# Fitting a nanobody to ribonuclease VapC

An exposed phenylalanine marks this site on bacterial ribonuclease VapC, amid helices and loops that mix hydrophobic and charged residues.

Target sequence: MFIDASALVAILCAETGYVTLADHLRSSGRPITSAFAIFETVMALSRKNGLSVEDGETEVRRFLVSAGIAIVAIADDESQAALAAHARFGKGRGHPAQLNMGDCFAYACARTHDVPLLFVGDDFPRTDIRLATV

Starting nanobody: EVQLVESGGGLVQPGGSLRLSCAASGFTLSDNDMSWVRQAPGKGLEWIGRIFFFGFILYNPSLKSLVTISRDNSKNTLYLQMNSLRAEDTATYYCATVLKDEYGLEMEYWGQGTTVTVSS

Folding the sequences together gives this model.
Amino acid sequence: MFIDASALVAILCAETGYVTLADHLRSSGRPITSAFAIFETVMALSRKNGLSVEDGETEVRRFLVSAGIAIVAIADDESQAALAAHARFGKGRGHPAQLNMGDCFAYACARTHDVPLLFVGDDFPRTDIRLATV
Amino acid sequence: EVQLVESGGGLVQPGGSLRLSCAASGFTLSDNDMSWVRQAPGKGLEWIGRIFFFGFILYNPSLKSLVTISRDNSKNTLYLQMNSLRAEDTATYYCATVLKDEYGLEMEYWGQGTTVTVSS
């Protein structure tokens, strides 16, 4: 299961609906995330909790270790999958999903590792990505 | 019935220490995330920290050096250790959680609070 930044933020900040996300995380045998998701999560914690970037990174990395979430690489295979996702579902491409760059890389990592995606929001359900069951 | 009951509040001198307790019933504390929150007189709610079901603890950065959250799963009890207390730490202290009801809806549960007064 690939964990998008939107799900990490919701769990860490106890946003509405986070209990269901935490249940999915608890039941995952091998949860994964990416460097881009870490970046987005740290930026969100900095805005929401007033953490410095350095302190936010420390807390996010401690959370990932404690939760058993592995960090996977973003390589050229992911760039190709992310570009394909943007062409089909990207912001400004006429598709209702309106994926931003971070979304396209979450989509890509989930596809290249052949795992479902854990997320918050309406964008990913409007694509063909396999979703973590709710 | 889900209940959270805080205790251990009282009057303390500046620089002193207190340990607050939150006794949980009606659910298993170690299967859920638990939070400490406080409210100073005439102020809004201030989040202190959260302990996650797997034992990870996230603190409010402004309070991180003053507080320690822990739990005793055999007693179904959450703790807040406070040290080097100051007058601005005078507040009512609450424990809280979010649980799913029988229909899967998320419901917030709060204790009634325990009052800490820091005064010379």

All structures and binding effects described here come from computation rather than experiment. Residues are numbered sequentially, not by an antibody scheme, and every swap is made in the binder.

At the start, the binder's CDR2 loop gathers Phe52, Phe54 and Phe56 around the target's Phe63, while CDR3 lies along the target from Gly17 to Asp23. Each step modifies the running best, and only improvements are carried forward.

## CDR2 and its neighbours

Step 1. Does F53W cost us anything in binding to the target?

Prediction: No, it gains a great deal, and becomes the running best. The binder's Phe53 rests only against the target's Arg26, whereas the larger tryptophan also reaches Ala22, Asp23 and Leu25. Covering more of this helix plausibly explains the gain.

The pose also shifts. The binder's Arg50 gives up its hydrogen bonds to the target backbone at Ile11 and Leu12, along with its contact with Ala14. The binder's Arg50 and Phe52 now meet the target's Tyr18, and the binder's Asp33 approaches the target's like-charged Asp23.

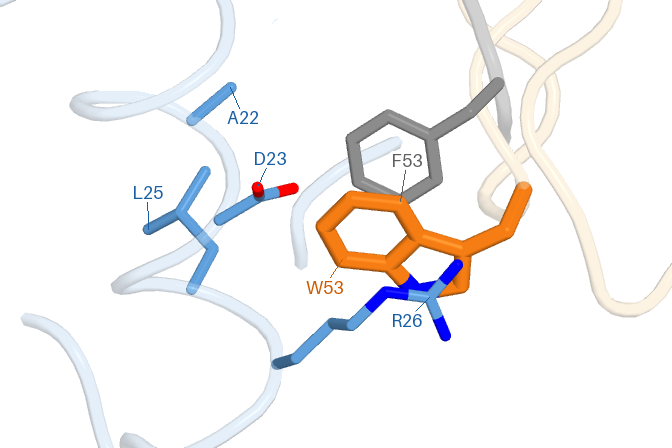
F53W, with the old side chain gray, the new one orange, and target residues Ala22, Asp23, Leu25 and Arg26 blue. Each close-up shows one of several predicted models, with close polar atoms joined by dashes; only those that persist from model to model count as bonds in the text.

Step 2. What is the expected affinity change for the F56M variant?

Prediction: A decrease. Methionine keeps the ring's contacts with the target's Arg62, Phe63 and Ser66 but loses Leu12 and Glu59, suggesting that a broad, flat side chain covers this surface better. The binder shifts, returning its Arg50 to the starting contacts.

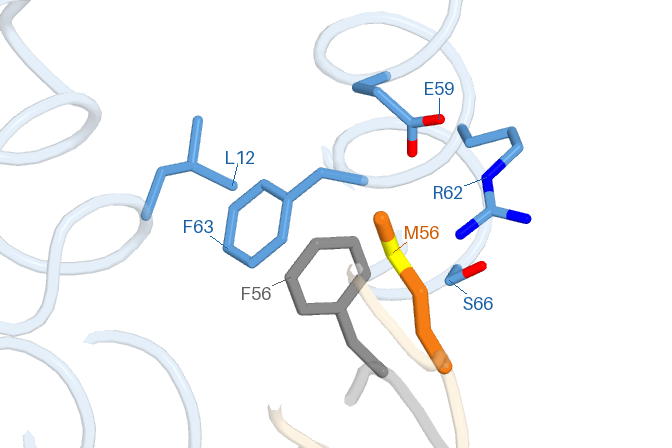
F56M beside target residues Leu12, Glu59, Arg62, Phe63 and Ser66.

Step 3. Predict the consequence of D31S, D33R and F56Y for target engagement.

Prediction: Probably much weaker engagement. Beforehand, Asp31 in CDR1 makes a backbone hydrogen bond to the target's Arg26, and the binder's Asp33 lies near the target's Asp23. Arginine might seem a remedy for that repulsion, but the variant cannot be placed reliably, so no contact explains the loss and no single swap takes the blame.

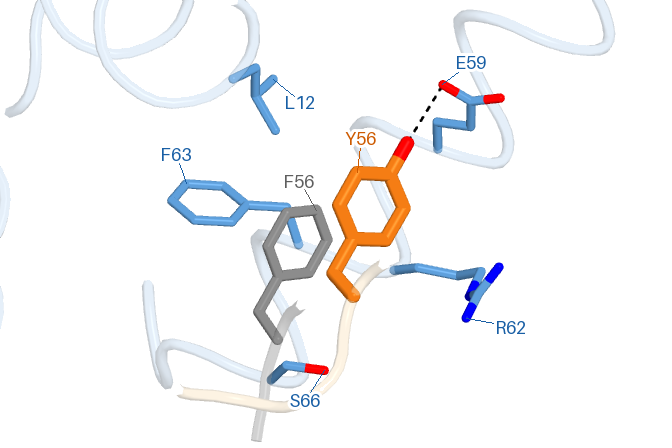
F56Y with target residues Leu12, Glu59, Arg62, Phe63 and Ser66.

Step 4. Assuming the W53Y and F54D variant were built, would it beat the running best at binding the target?

Prediction: Probably not; it would fall far short. No dependable pose emerges. Tyrosine shrinks the ring lying against the target's Ala22 and Leu25, while aspartate puts charge where the binder's Phe54 covered the target's Leu25, Phe63, Ser66 and Ala67. Burying that charge is likely costly, though either swap could contribute.

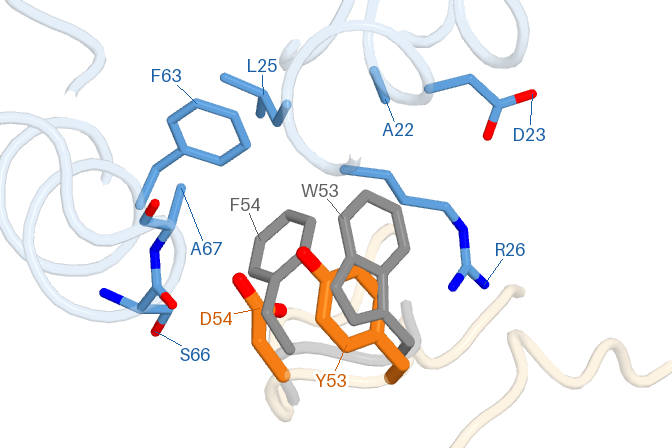
W53Y and F54D laid onto the earlier pose, near target residues Ala22, Leu25, Arg26, Phe63 and Ser66.

Step 5. Predict the direction in which D31W and F54Q shift affinity for the target.

Prediction: Downward; affinity likely drops. The binder's Trp31 preserves the backbone hydrogen bond to the target's Arg26 and adds nothing. Its Gln54 hydrogen bonds to the target's Ser66 but leaves Leu25, Phe63 and Ala67 as the pose shifts. Lost hydrophobic contact may matter, but the swaps are not separated.

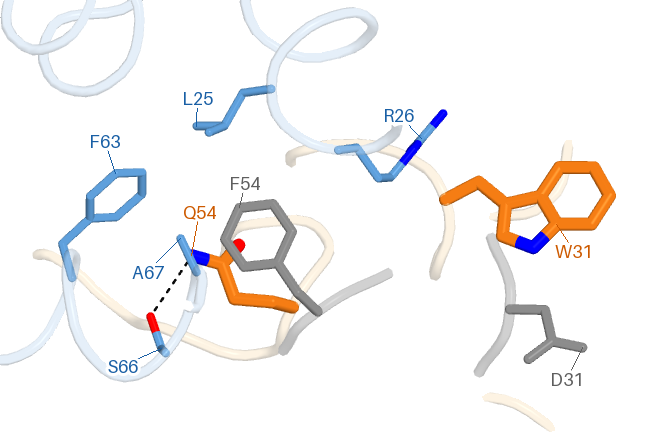
D31W and F54Q with target residues Leu25, Arg26, Phe63, Ser66 and Ala67.

Step 6. Where does the F52G and F54L variant land relative to the running best?

Prediction: Far below it. Glycine removes the ring that touched the target's Tyr18 and Ala22 and may loosen CDR2, while leucine reshapes the contact with the target's Phe63. Without a trustworthy pose, these remain possible causes only.

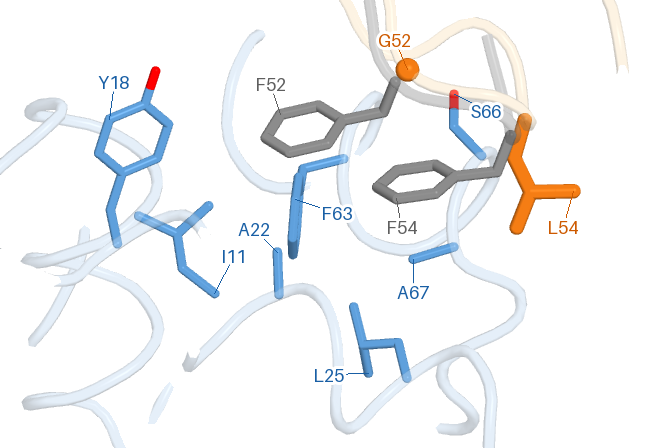
F52G and F54L laid onto the earlier pose, near target residues Tyr18, Ala22, Leu25 and Phe63.

Step 7. Does combining W53Y, F56Y and K100L cost us anything in binding?

Prediction: Yes, much binding is lost. The binder's Tyr53 retains only the target's Arg26, abandoning Ala22, Asp23 and Leu25. In the shifted pose, its Tyr56 hydrogen bonds to the target's Glu59, and Leu100 in CDR3 touches the target's Val19 where lysine had no lasting partner. The retreat at position 53 is a reasonable suspect, though it is not isolated.

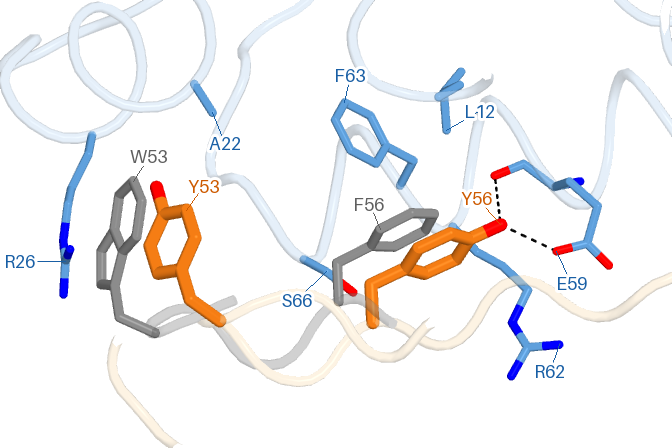
W53Y and F56Y among target residues Ala22, Arg26, Glu59, Arg62 and Phe63.

Step 8. What is the expected affinity change for the N32Y variant?

Prediction: A decrease. Asn32 in CDR1 only grazes the target's Arg26, and tyrosine finds no stable partner. The binder shifts and its Arg50 resumes the starting contacts, but the contacts offer no clear reason for the drop.

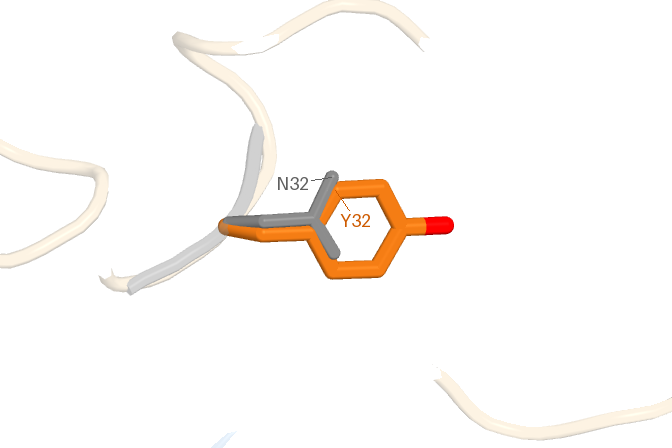
N32Y, with the old binder laid onto the new pose and no target residue near enough to draw.

## Along the target helix from Glu59 to Ala67

Step 9. Predict the consequence of F56Y and M107K for target engagement.

Prediction: Probably stronger engagement, and both swaps join the running best. The binder's Tyr56 keeps a ring against the target's Leu12, Arg62 and Phe63 while adding a hydrogen bond to Glu59. The binder's Phe52 and Leu58 also pick up the target's Ile11 and Ala14, respectively.

Position 107 in CDR3 makes no persistent contact before or after. Tyrosine is thus the more visible explanation, although lysine could act indirectly. F56Y also appears in steps 3 and 7, so a losing combination need not condemn each of its members.

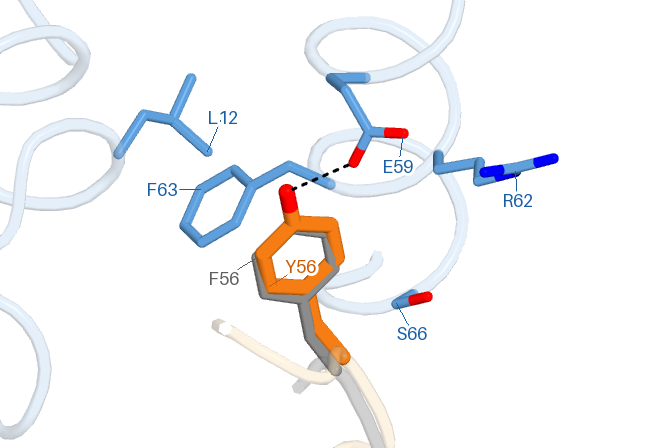
F56Y against target residues Leu12, Glu59, Arg62, Phe63 and Ser66.

Step 10. Assuming the F54T, I57V and K100L variant were built, would it beat the running best?

Prediction: Most likely, yes, and all three swaps are carried forward. The binder's Thr54 gives up the target's Leu25 and Phe63, stays against Ser66 and Ala67, and hydrogen bonds to Ser66. Its Leu100 adds hydrophobic contact with the target's Val19, while position 57 remains without a regular partner.

The pose shifts, moving the binder's Asp33 away from the target's Asp23. The binder's Arg50 leaves the target's Tyr18 for the backbone of Ile11 and Leu12, and its Asp31 settles against the target's Arg26. A smaller residue 54 may allow this reseating, but the credit belongs to the combination.

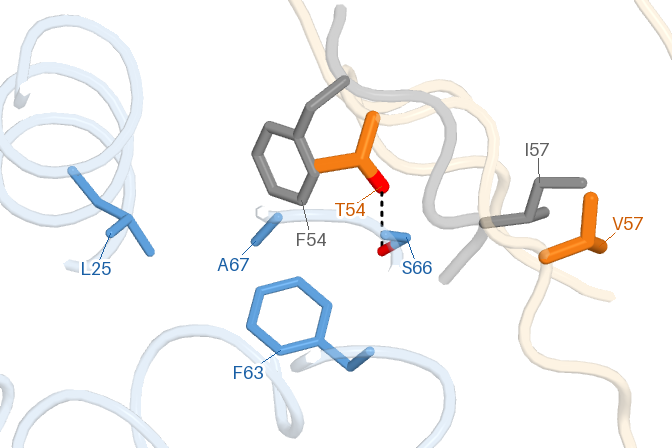
F54T and I57V with target residues Leu25, Phe63, Ser66 and Ala67.

Step 11. Predict the direction in which T54M shifts affinity for the target.

Prediction: Neither direction; affinity is likely about unchanged, so threonine stays. Methionine loses the hydrogen bond to the target's Ser66 but reaches Phe63, which the binder's Trp53 stops touching. These changes may cancel, and the hydrogen bond appears dispensable.

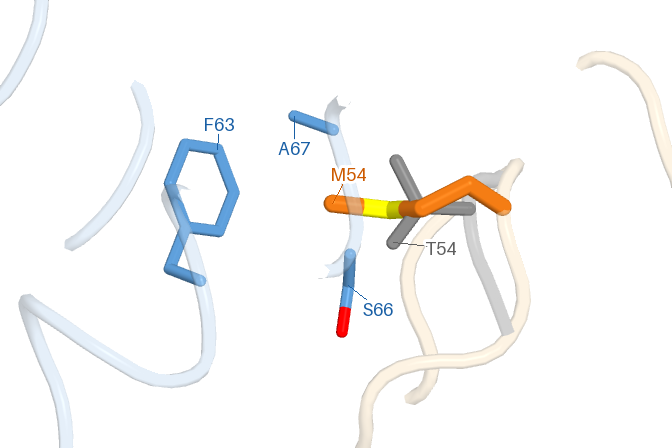
T54M beside target residues Phe63, Ser66 and Ala67.

Step 12. Where does the W53Y and T54F variant land relative to the running best?

Prediction: Far below it. The binder's Trp53 by now spans the target's Ile11, Ala22, Leu25, Arg26 and Phe63, of which tyrosine keeps only Arg26. Phenylalanine at 54 touches the target's Phe63 but cannot hydrogen bond to Ser66. This pair alone cannot tell us which swap does the harm.

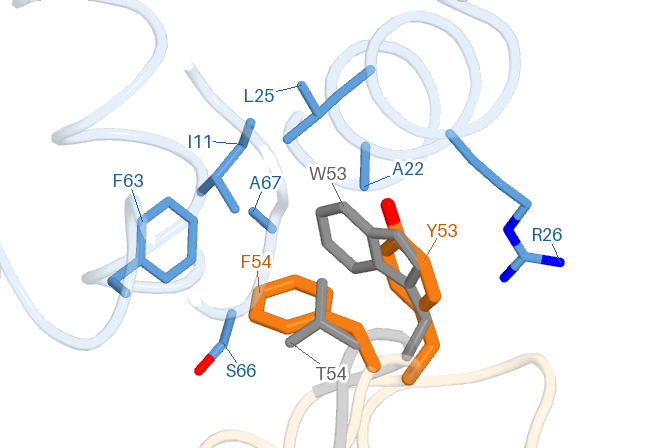
W53Y and T54F with target residues Ile11, Ala22, Leu25, Arg26, Phe63 and Ser66.

## The CDR3 edge and the CDR2 centre

Step 13. Does E106W cost us anything in binding to the target?

Prediction: Yes, binding falls sharply. Glu106 in CDR3 hydrogen bonds to the target backbone at Gly17, Tyr18 and Val19. Tryptophan merely leans on the target's Thr16 and Val19, and the binder's Val98 loses the target's Tyr18. A carboxylate can accept hydrogen bonds from successive backbone amides, an anchor that bulk apparently cannot replace.

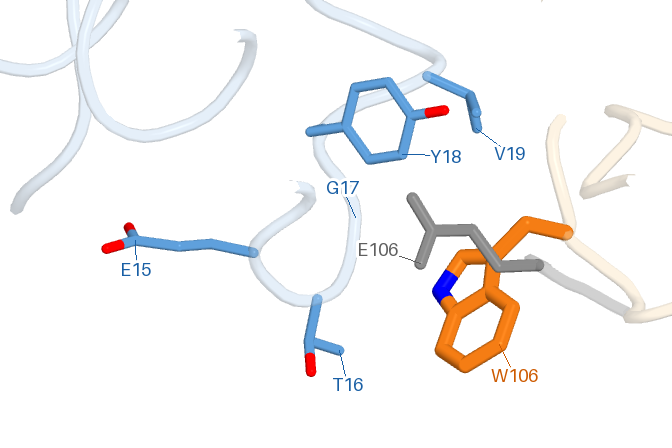
E106W beside target residues Glu15, Thr16, Gly17, Tyr18 and Val19.

Step 14. What is the expected affinity change for T54F alone?

Prediction: A large decrease. Phenylalanine touches the target's Phe63, Ser66 and Ala67 and forfeits the Ser66 hydrogen bond, but so does the tolerated methionine. The difference may be shape: a rigid ring could crowd a space to which a flexible chain adapts. The binder's Trp53 also loses the target's Ile11 and Phe63. This swap alone could account for the drop in step 12.

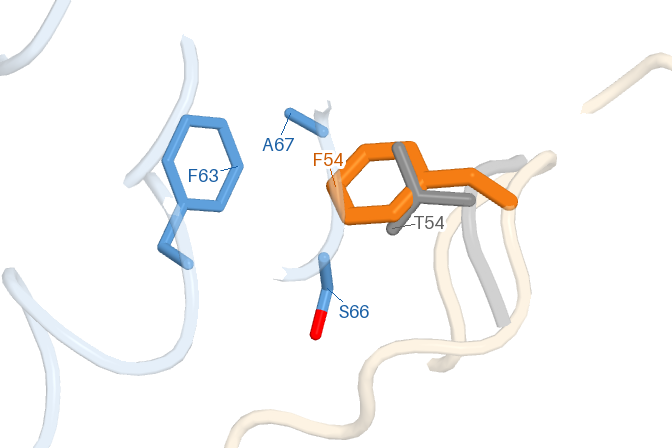
T54F beside target residues Phe63, Ser66 and Ala67.

Step 15. Predict the consequence of L58I and L100R for target engagement.

Prediction: Probably weaker engagement. The binder's Arg100 keeps the target's Val19 and adds a hydrogen bond to Thr20 and a salt bridge to Asp23. Its Ile58 still touches the target's Glu59, but its Tyr56 loses the hydrogen bond to that glutamate. The new polar contacts may not repay the cost of shedding water, or isoleucine may disturb CDR2.

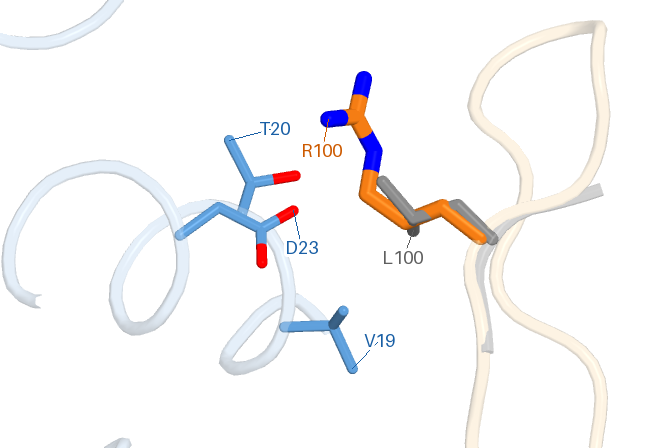
L100R with target residues Val19, Thr20 and Asp23.

Step 16. Assuming the W53F variant were built, would it beat the running best?

Prediction: Probably not; they'd be about even, so tryptophan stays. Phenylalanine misses the target's Ile11 and Phe63 but covers Ala22, Leu25 and Arg26, whereas at the start it reached only Arg26. The advantage of tryptophan in step 1 therefore seems to depend on its surroundings. Losing those same Ile11 and Phe63 contacts is also unlikely to explain step 14 by itself.

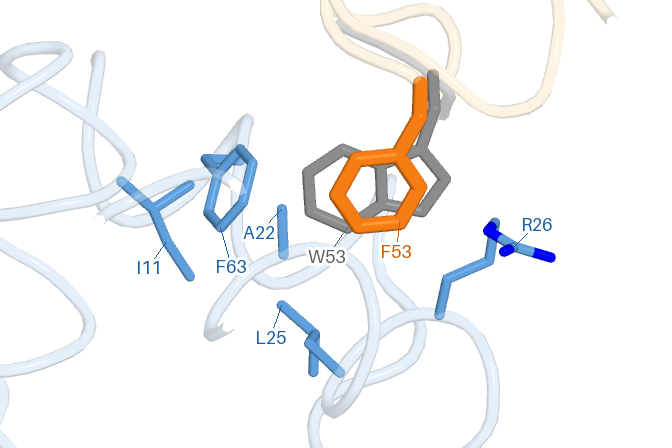
W53F among target residues Ile11, Ala22, Leu25, Arg26 and Phe63.

Step 17. Predict the direction in which W53F and T54F together shift affinity.

Prediction: Downward; affinity likely drops steeply. The binder's Phe54 again meets the target's Phe63, Ser66 and Ala67, while its Phe53 holds the target's Ala22 and Arg26 but misses Leu25. Since W53F alone is neutral and T54F alone is costly, position 54 is the likely cause.

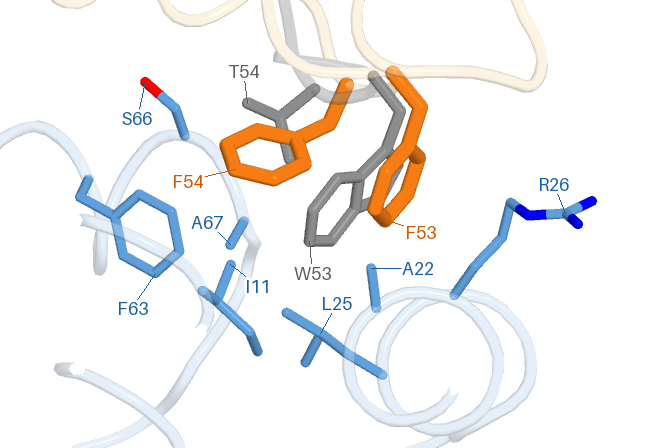
W53F and T54F with target residues Ala22, Leu25, Arg26, Phe63, Ser66 and Ala67.

Step 18. Where does the T54N, Y56S and V98L variant land relative to the running best?

Prediction: Far below it. The binder's Ser56 only brushes the target's Arg62, Phe63 and Ser66 and lacks tyrosine's hydrogen bond to Glu59. Its Asn54 touches the target's Phe63 and Ser66 without threonine's hydrogen bond, and its Leu98 keeps valine's contacts with the target's Tyr18 and Val19. Removing the ring at 56 is a plausible cause, consistent with step 2, but the other swaps may contribute.

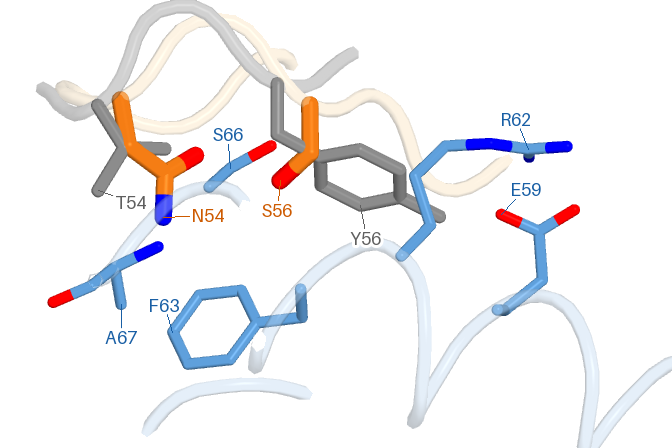
T54N and Y56S with target residues Glu59, Arg62, Phe63, Ser66 and Ala67.

## The whole interface

The best design overall comes from step 10. It carries F53W, F54T, F56Y, I57V, K100L and M107K, has a confidently modelled interface, and is predicted to bind far better than the start.

Final sequence: EVQLVESGGGLVQPGGSLRLSCAASGFTLSDNDMSWVRQAPGKGLEWIGRIFWTGYVLYNPSLKSLVTISRDNSKNTLYLQMNSLRAEDTATYYCATVLLDEYGLEKEYWGQGTTVTVSS

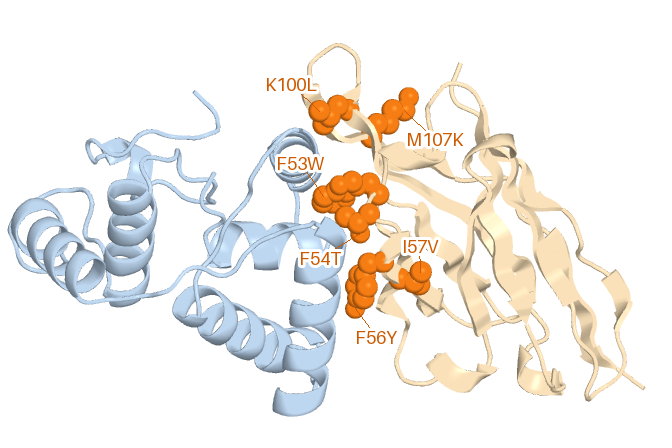
The final complex, with the target pale blue, the binder pale orange, and side chains that differ from the start as orange spheres.

The predictions favor a CDR2 that covers the hydrophobic surface around the target's Phe63 without crowding it. Binder position 53 does best with a ring reaching the target's Ala22, Leu25 and Arg26: tryptophan, or equally phenylalanine in the final setting. Position 54 then suits compact threonine or flexible methionine. Position 56 favors a ring against the target's Arg62 and Phe63, with tyrosine also able to bond to Glu59. The best design retains its own Phe52 and Arg50 against the target's Ile11 and Leu12, though neither is tested alone.

In CDR3, the predictions favor Glu106 for gripping the target backbone from Gly17 to Val19, and accommodate the binder's hydrophobic Val98 and Leu100 nearby. They argue against returning phenylalanine to 54, removing the ring at 56, and placing tryptophan at 106 or tyrosine at 32. Tyrosine at 53, aspartate at 54 and glycine at 52 also warrant caution, although each appears only in combinations with weaker predicted binding.